Substitutions in an antibody Fv against otoconin-22

The target was otoconin-22, a phospholipase A2 homolog from Xenopus laevis.

Target sequence: TPAQFDEMIKVTTIIYGLANFSDYGCHCGLNNQGMPVDDIDWCCHSQDCCYNKAEMSGCNPVTQTYRFYVEEQKKVECMKASNRCEKMICECDEKAANCFRKELEDYNIYFRNFSSLGACRGPRPFC

Starting Fv, numbered sequentially along each chain: VH: EVQLVESGGGLVQPGGSLRLSCAASGFTVSKFLIHWVRQAPGKGLEWVGLILSSFDVIIYDPKFQDRATISADNSKNTAYLQMNSLRAEDTAVYYCARVRKLSLYYWGQGTLVTVSS VL: DIQMTQSPSSLSASVGDRVTITCRASRDIESFLNWYQQKPGKAPKVLIYYADRLMEGVPSRFSGSGSGTDYTLTISSLQPEDFATYYCLQNLELPYTFGQGTKVEIK

Modelled complex:
């Protein structure tokens, strides 16, 4: 669920309190239009693609719960899934959280609320 | 390795114009915010503006907006700062910079613009 | 615009001294504060980002602290290579704004 993903981000990020992905670039949060602005935004585009695949399989990222644990160096791992939807959604979130962990040092505050500038136009990259 | 090299500075008369270049190597200039910062002799640092050319985003400090133009030529991997209607107080070293780790981390060596009669 | 007030404007110190430089922002900048060192004829070099994060390659005698509007750079034991001018920068909002600078001179 979004709450569990938020928990994943909080335990994996190096920079606390500024890693707000609910409205960043062109693909983080509810945004899904145009080219990604940076590698963090590409993490979000990949998560959007992952969620779309899960939704086409009958899964709901908003309601699906899962469990995870944190390995050394704050790497996130999904626990053994009890069903396919749990596995798919947790893997989407795991990949995104670990992607952010790698890229967060290049977080750019200017890209917070970037879509409000109207620069996120045109088609998005294929999955 | 990431490098930025400014050029195009020199002596110019009040009211004149000058175009500064920021040649980038080690990265694709169109994919990053390129910032312009200046420093008058013996004075502090002053942010001028930025460009993210792949998104057609150009932002200026309002005090420069009427007489500065920031642009890029992606085929040359170079950003530009054009200053018009130059005044004595525009005498400064002009730097370009790129962000890393939430900071202006990569800087060029600067190019000096002197505005005098 | 967010205004940055840096103090002192200059100071004299001896090798081994503890040096403290402060910046105050005109409003909350959420720890979006960098510290830069600049030597004559050179571009600025970032020491500290996000108020208290040490940039790699910067000696551990440099540290940053603070939150909200009040931020501090500390040099715990001044070395000969530390005589320079120091600037804070807020990067929460455009236009980015720098403090006026603090020149650290040898006594």
């Amino acid at each position: 669920t979004p709450a569990q993903f938020d928990e994943m981000i909080k335990v994996t990020t190096i920079i606390y309190g500024l890693a707000n992905f609910s409205d960043y670039g062109c693909h983080c949060g509810l945004n899904n239009q145009g080219m990604p602005v940076d590698d963090i935004d590409w993490c979000c585009h990949s998560q959007d693609c992952c969620y779309n695949k899960a939704e086409m399989s009958g899964c709901n990222p908003v309601t699906q719960t899962y469990r995870f644990y944190v390995e050394e160096q704050k790497k996130v791992e999904c626990m053994k899934a009890s069903n396919r939807c749990e596995k798919m959604i947790c893997e989407c979130d795991e990949k995104a959280a670990n992607c952010f962990r790698k890229e967060l040092e290049d977080y750019n505050i200017y890209f917070r609320n970037f879509s409000s500038l109207g620069a996120c136009r045109g088609p998005r990259p294929f999955c | 390795e990431v490098q930025l090299v400014e050029s195009g500075g020199g002596l110019v008369q009040p009211g004149g114009s000058l175009r500064l270049s920021c040649a980038a190597s080690g990265f694709t200039v169109s994919k990053f915010l390129i910032h312009w910062v200046r420093q008058a002799p013996g004075k502090g640092l002053e942010w001028v503006g930025l460009i993210l050319s792949s998104f057609d985003v150009i932002i200026y400090d309002p005090k420069f907006q009427d007489r500065a133009t920031i642009s890029a030529d992606n085929s040359k991997n170079t950003a530009y700062l054009q200053m018009n209607s130059l005044r004595a107080e525009d005498t400064a070293v002009y730097y370009c910079a790129r962000v890393r780790k939430l900071s202006l981390y990569y800087w060029g060596q600067g190019t000096l613009v002197t505005v005098s009669s | 615009d967010i205004q940055m007030t840096q103090s002192p404007s200059s100071l004299s110190a001896s090798v081994g001294d503890r040096v403290t430089i402060t910046c105050r922002a005109s409003r909350d900048i959420e720890s979006f504060l960098n510290w830069y060192q600049q030597k004559p004829g050179k571009a600025p070099k970032v020491l500290i980002y996000y108020a208290d994060r040490l940039m790699e390659g910067v000696p551990s005698r440099f540290s940053g602290s603070g939150s909200g509007t009040d931020y501090t750079l500390t040099i715990s034991s001044l070395q000969p290579e530390d005589f320079a001018t120091y600037y804070c920068l807020q990067n929460l909002e455009l236009p980015y704004t720098f403090g006026q600078g603090t020149k650290v001179e040898i006594k």

All structures, and all judgments of stronger, weaker or unchanged binding, were computed rather than measured.

The first design used the starting Fv as its template and changed heavy-chain leucine 33 to isoleucine and light-chain tyrosine 49 to phenylalanine. Leu33, in CDR-H1, rested against target Tyr110 and Phe111, while framework Tyr49 only grazed target Ile15. The modelled interaction got weaker, so the template stayed. Ile33 kept both aromatic partners, and Phe49 made no steady contact. Either the altered branching or the missing hydroxyl could have been responsible.

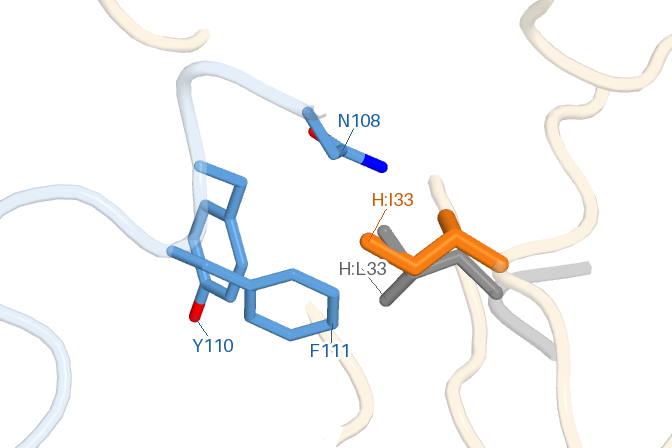
Heavy-chain leucine 33 (gray) to isoleucine (orange), with target Asn108, Tyr110 and Phe111 in blue. The close-ups each come from a single predicted structure, whose polar contacts are dashed; some don't hold up in repeat predictions, and the text doesn't count them.

Next came light-chain glutamate 30 to tryptophan, in CDR-L1, where the glutamate formed a salt bridge with target Arg112. This made the modelled interaction far weaker. The complex could not be predicted confidently, but replacing the arginine's charge partner with a bulky neutral ring was a likely cause.

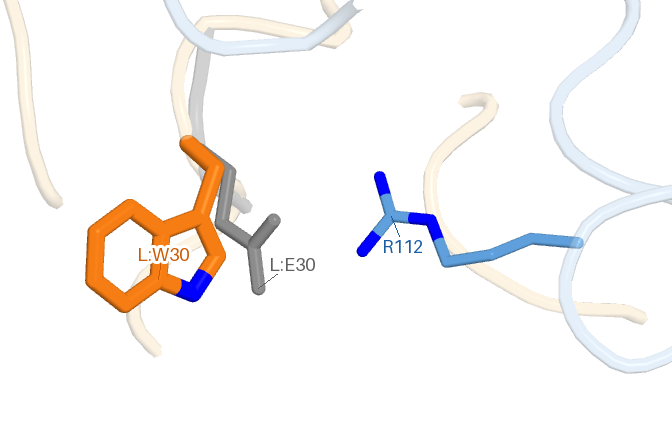
Light-chain glutamate 30 to tryptophan, overlaid on the template's pose, with target Arg112.

In CDR-L2, light-chain tyrosine 50 to aspartate replaced a ring that lay against target Ile15 and Leu18. The result was a much weaker modelled interaction, with no reliable placement of the Fv. A short, charged side chain probably suited these aliphatic residues poorly, since burying a carboxylate without a partner is costly.

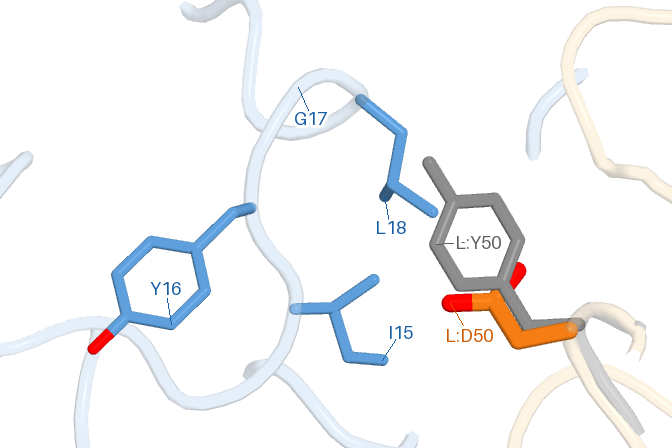
Light-chain tyrosine 50 to aspartate, overlaid on the template's pose, with target Ile15, Tyr16, Gly17 and Leu18.

The fourth design combined heavy-chain arginine 100 to isoleucine and leucine 102 to phenylalanine with light-chain tyrosine 50 to arginine and leucine 92 to arginine. In CDR-H3, Arg100 brushed target Glu105 and Asp106, and Leu102 met target Ile15, Leu18 and Tyr107. Tyr50 covered target Ile15 and Leu18, while Leu92, in CDR-L3, skimmed target Ile109. The modelled interaction weakened sharply, leaving no trustworthy structure. Added charge and bulk around a hydrophobic patch may have hurt, but no single substitution could be blamed.

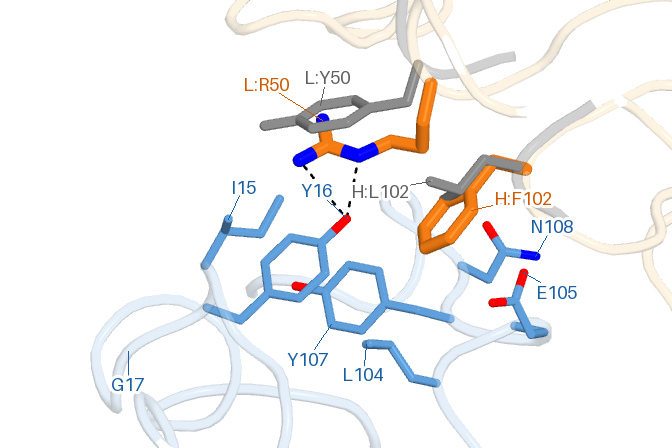
Heavy-chain leucine 102 to phenylalanine and light-chain tyrosine 50 to arginine, with target residues including Ile15, Glu105 and Tyr107.

Light-chain tyrosine 50 to isoleucine was then paired with light-chain tyrosine 96 to threonine. The first tyrosine contacted target Ile15 and Leu18, and the second, in CDR-L3, just reached target Ile109. The modelled interaction stayed about the same, and the template was kept. Ile50 only grazed target Ile15, and light-chain Arg53 lost its hydrogen bond to the backbone of target Ile14. Meanwhile, Thr96 packed against and hydrogen-bonded to target Tyr110, which traded heavy-chain Val57 for heavy-chain His35 and Val99 as partners. Gains and losses may have cancelled.

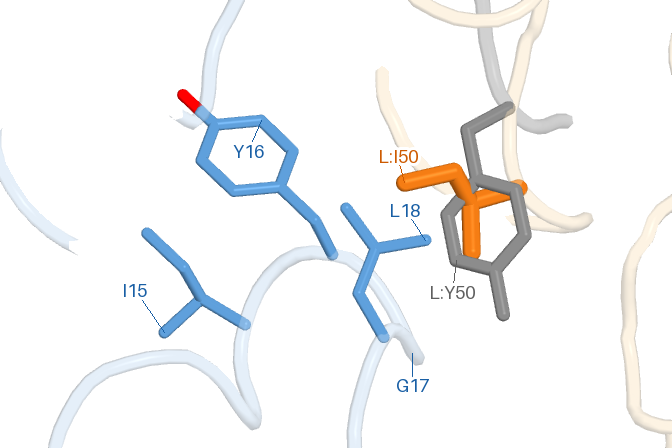
Light-chain tyrosine 50 to isoleucine, with target Ile15, Tyr16, Gly17 and Leu18.

The sixth design changed heavy-chain phenylalanine 55 to arginine, plus light-chain serine 31 to lysine, phenylalanine 32 to tyrosine and arginine 53 to tyrosine. Phe55, in CDR-H2, sat among target Met35, Val37, Phe114 and Ala119. In CDR-L1, Ser31 had no steady partner and Phe32 met target Leu18 and Ile109. Arg53, in CDR-L2, touched target Ile15 and hydrogen-bonded to the Ile14 backbone. A far weaker modelled interaction followed, with the pose uncertain. Putting a charge into Phe55's nonpolar surroundings was a plausible cause, though it was not tested alone.

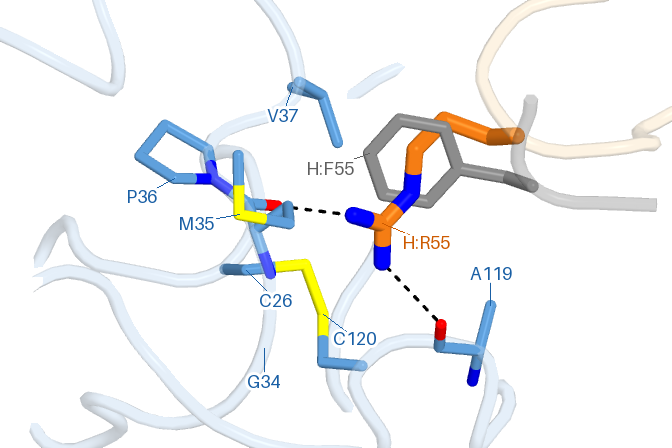
Heavy-chain phenylalanine 55 to arginine, with target residues including Met35, Pro36, Val37 and Ala119.

Light-chain aspartate 52 to serine altered a CDR-L2 residue with no steady target contact. The modelled interaction was essentially unchanged, and the substitution was not adopted. Serine found no partner either, which probably explained the indifference.

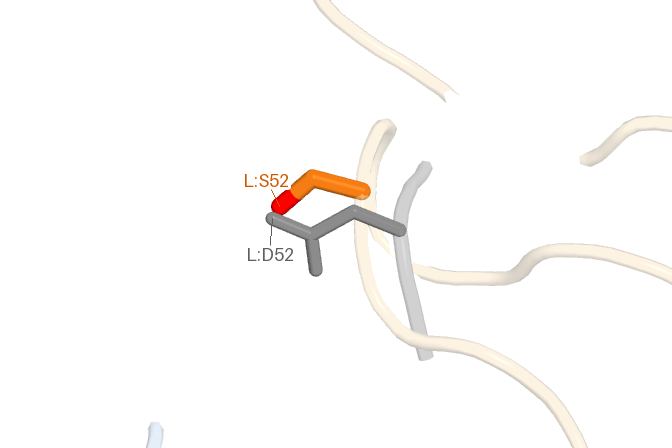
Light-chain aspartate 52 to serine, with no target residue near enough to draw.

In CDR-L3, light-chain asparagine 91 to isoleucine replaced an amide that lightly touched target Ile109. The modelled interaction got stronger, and this design became the template. Ile91 packed against Ile109, and that hydrophobic match apparently outweighed a lost contact between light-chain Tyr50 and target Leu18.

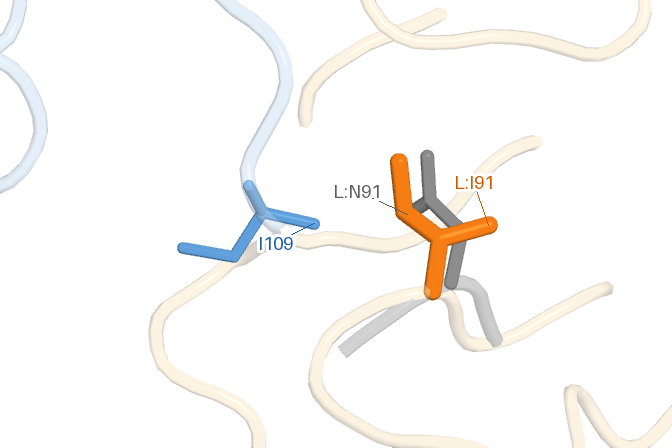
Light-chain asparagine 91 to isoleucine, with target Ile109.

The ninth design changed heavy-chain leucine 52 to phenylalanine, isoleucine 58 to valine and valine 99 to isoleucine, along with light-chain phenylalanine 32 to tyrosine. In CDR-H2, Leu52 contacted target Phe111 and Phe114, while Ile58 had no steady contact. Val99, in CDR-H3, grazed target Asn108, and Phe32 lay against target Leu18 and Ile109. Together they strengthened the modelled interaction, and all four entered the template.

Phe52 now met target Val37 and Phe111, Tyr32 kept only target Ile109, and Val58 and Ile99 behaved like their predecessors. Light-chain Tyr50 regained target Leu18, while heavy-chain Val57 stopped packing against target Tyr110 and Phe114. The larger ring's reach to Val37 may have helped, but this design could not apportion the credit.

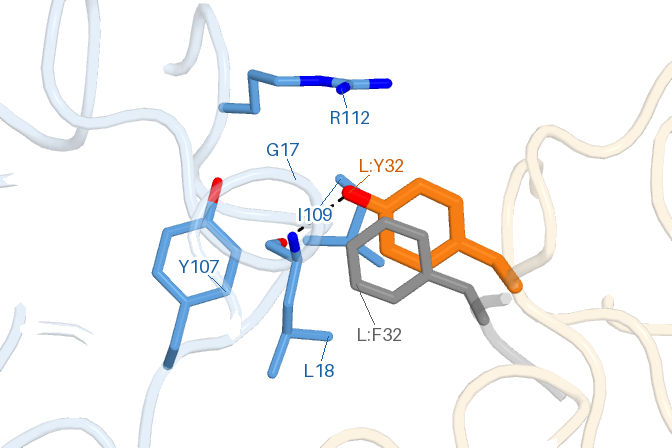
Light-chain phenylalanine 32 to tyrosine, with target residues including Leu18, Ile109 and Arg112.

Light-chain leucine 94 to arginine came next, at a CDR-L3 position resting on target Tyr110. The modelled interaction came out weaker. Arginine hardly reached that ring, suggesting that a compact nonpolar side chain fitted better. Heavy-chain Phe52 and Val57 picked up target Phe114, but target Leu18 lost heavy-chain Leu102 and light-chain Tyr50, and a salt bridge between heavy-chain Arg98 and target Asp106 disappeared.

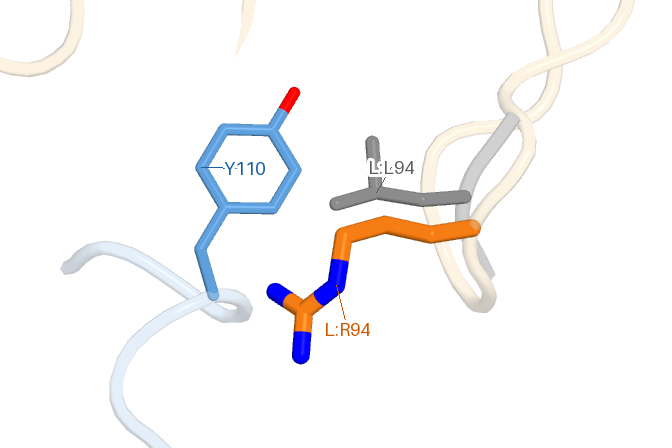
Light-chain leucine 94 to arginine, with target Tyr110.

Another design changed light-chain tyrosine 32 to isoleucine and leucine 94 to tyrosine, residues that contacted target Ile109 and Tyr110, respectively. The pair weakened the modelled interaction. Both contacts survived, Ile32 added target Leu18, and heavy-chain Phe52 added target Phe114, so the contacts did not explain the loss.

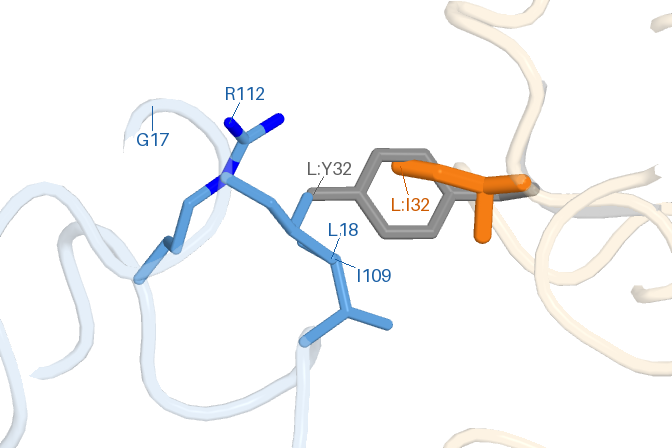
Light-chain tyrosine 32 to isoleucine, with target Gly17, Leu18, Ile109 and Arg112.

Heavy-chain leucine 33 to tyrosine revisited the residue beside target Tyr110 and Phe111. The modelled interaction became much weaker, and no dependable pose emerged. There may have been too little room for another ring beside those two aromatics.

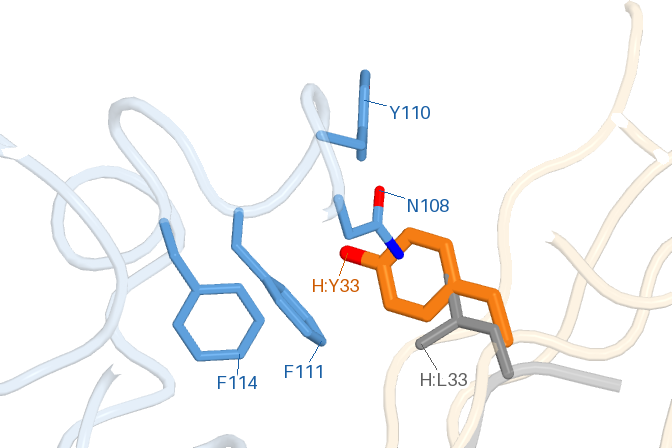
Heavy-chain leucine 33 to tyrosine, with target Asn108, Tyr110, Phe111 and Phe114.

The thirteenth design made four heavy-chain substitutions: leucine 33 to isoleucine, phenylalanine 55 to proline, isoleucine 99 to methionine and leucine 102 to valine. Leu33 contacted target Tyr110 and Phe111, and Phe55 met target Met35, Val37 and Phe114. Ile99 brushed target Asn108, and Leu102 lay against target Leu18 and Tyr107. The modelled interaction was far weaker, with the geometry unresolved. Shrinking two hydrophobic contact residues could have cost packing, and proline may have distorted CDR-H2.

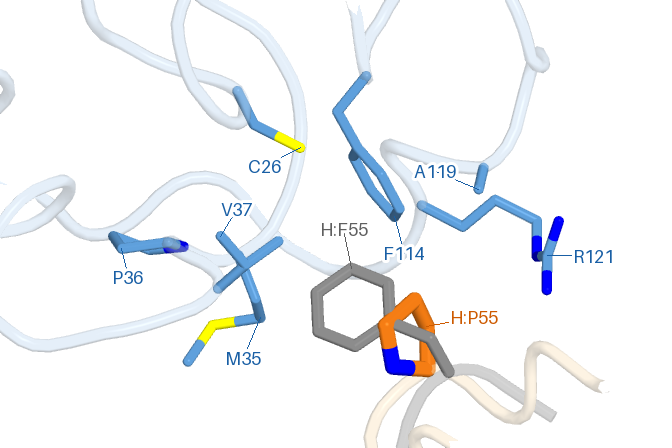
Heavy-chain phenylalanine 55 to proline, with target residues including Met35, Val37, Phe114 and Ala119.

Heavy-chain phenylalanine 52 to methionine exchanged the ring touching target Val37 and Phe111 for a flexible chain. The modelled interaction weakened, so phenylalanine stayed. Methionine kept both partners and added target Phe114, so lost contacts were not the explanation. A rigid, flat ring may simply have fitted better.

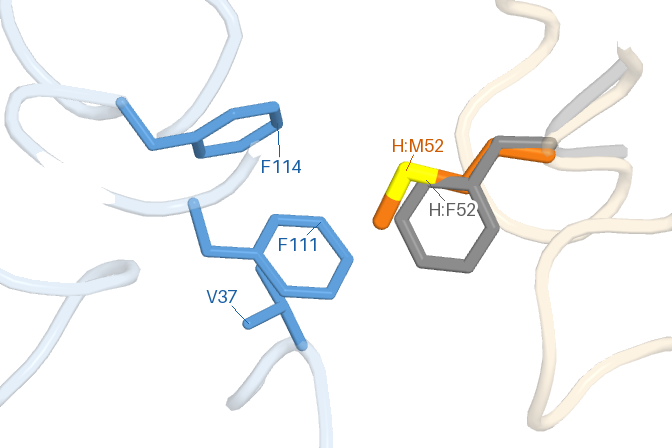
Heavy-chain phenylalanine 52 to methionine, with target Val37, Phe111 and Phe114.

Heavy-chain valine 57 to isoleucine was combined with light-chain aspartate 52 to serine. Val57, in CDR-H2, by now only skimmed target Tyr110, and Asp52 had no steady contact. The modelled interaction grew stronger, and both substitutions were kept. Ile57 packed against target Phe114, while Ser52 still lacked a partner. Because the serine alone had been neutral in an earlier template, isoleucine's extra reach probably supplied the gain.

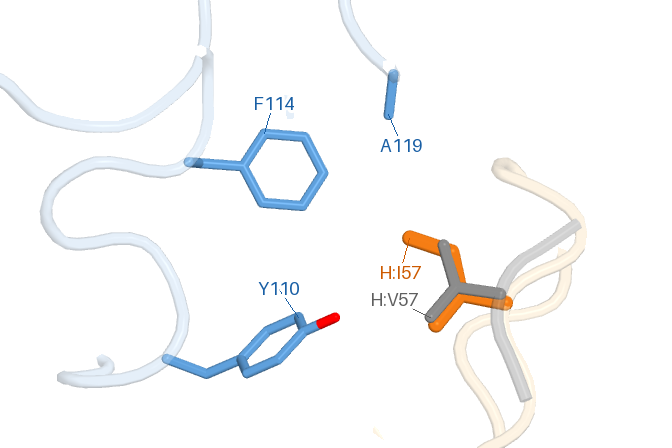
Heavy-chain valine 57 to isoleucine, with target Tyr110, Phe114 and Ala119.

That design was the best overall, with a confidently predicted interface and a far stronger modelled interaction than the starting Fv. Its new residues were heavy-chain Phe52, Ile57, Val58 and Ile99, and light-chain Tyr32, Ser52 and Ile91.

Final sequence: VH: EVQLVESGGGLVQPGGSLRLSCAASGFTVSKFLIHWVRQAPGKGLEWVGLIFSSFDIVIYDPKFQDRATISADNSKNTAYLQMNSLRAEDTAVYYCARIRKLSLYYWGQGTLVTVSS VL: DIQMTQSPSSLSASVGDRVTITCRASRDIESYLNWYQQKPGKAPKVLIYYASRLMEGVPSRFSGSGSGTDYTLTISSLQPEDFATYYCLQILELPYTFGQGTKVEIK

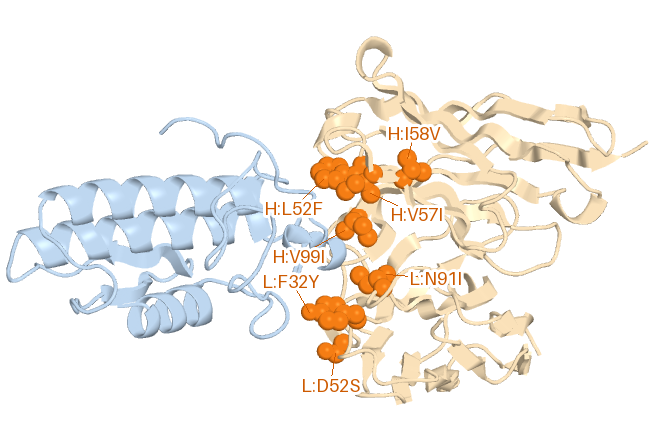
The final complex, with the target pale blue, the binder pale orange and the substituted side chains as orange spheres.

Overall, the predictions favored fitted hydrophobic packing around the target's helical Ile109, Tyr110, Phe111 and Phe114 and its nearby Met35 and Val37. On the heavy chain, that meant leucine at 33, phenylalanine at 52 and 55, and isoleucine at 57. On the light chain, it meant leucine at 94, probably an aromatic at 32, and isoleucine at 91, although the latter's packing was not evident in the final model. Heavy-chain Leu102 and light-chain Tyr50 provided nonpolar cover for target Leu18.

The favored design also paired its charges: light-chain Glu30 with target Arg112, heavy-chain Arg98 with target Asp106, and heavy-chain Arg100 with target Glu105, which also shared a backbone hydrogen bond with heavy-chain Lys101. The predictions argued against replacing light-chain Glu30 with a bulky neutral residue, placing charge at light-chain 50 or 94, putting tyrosine at heavy-chain 33, or assuming that extra contacts alone meant a better fit.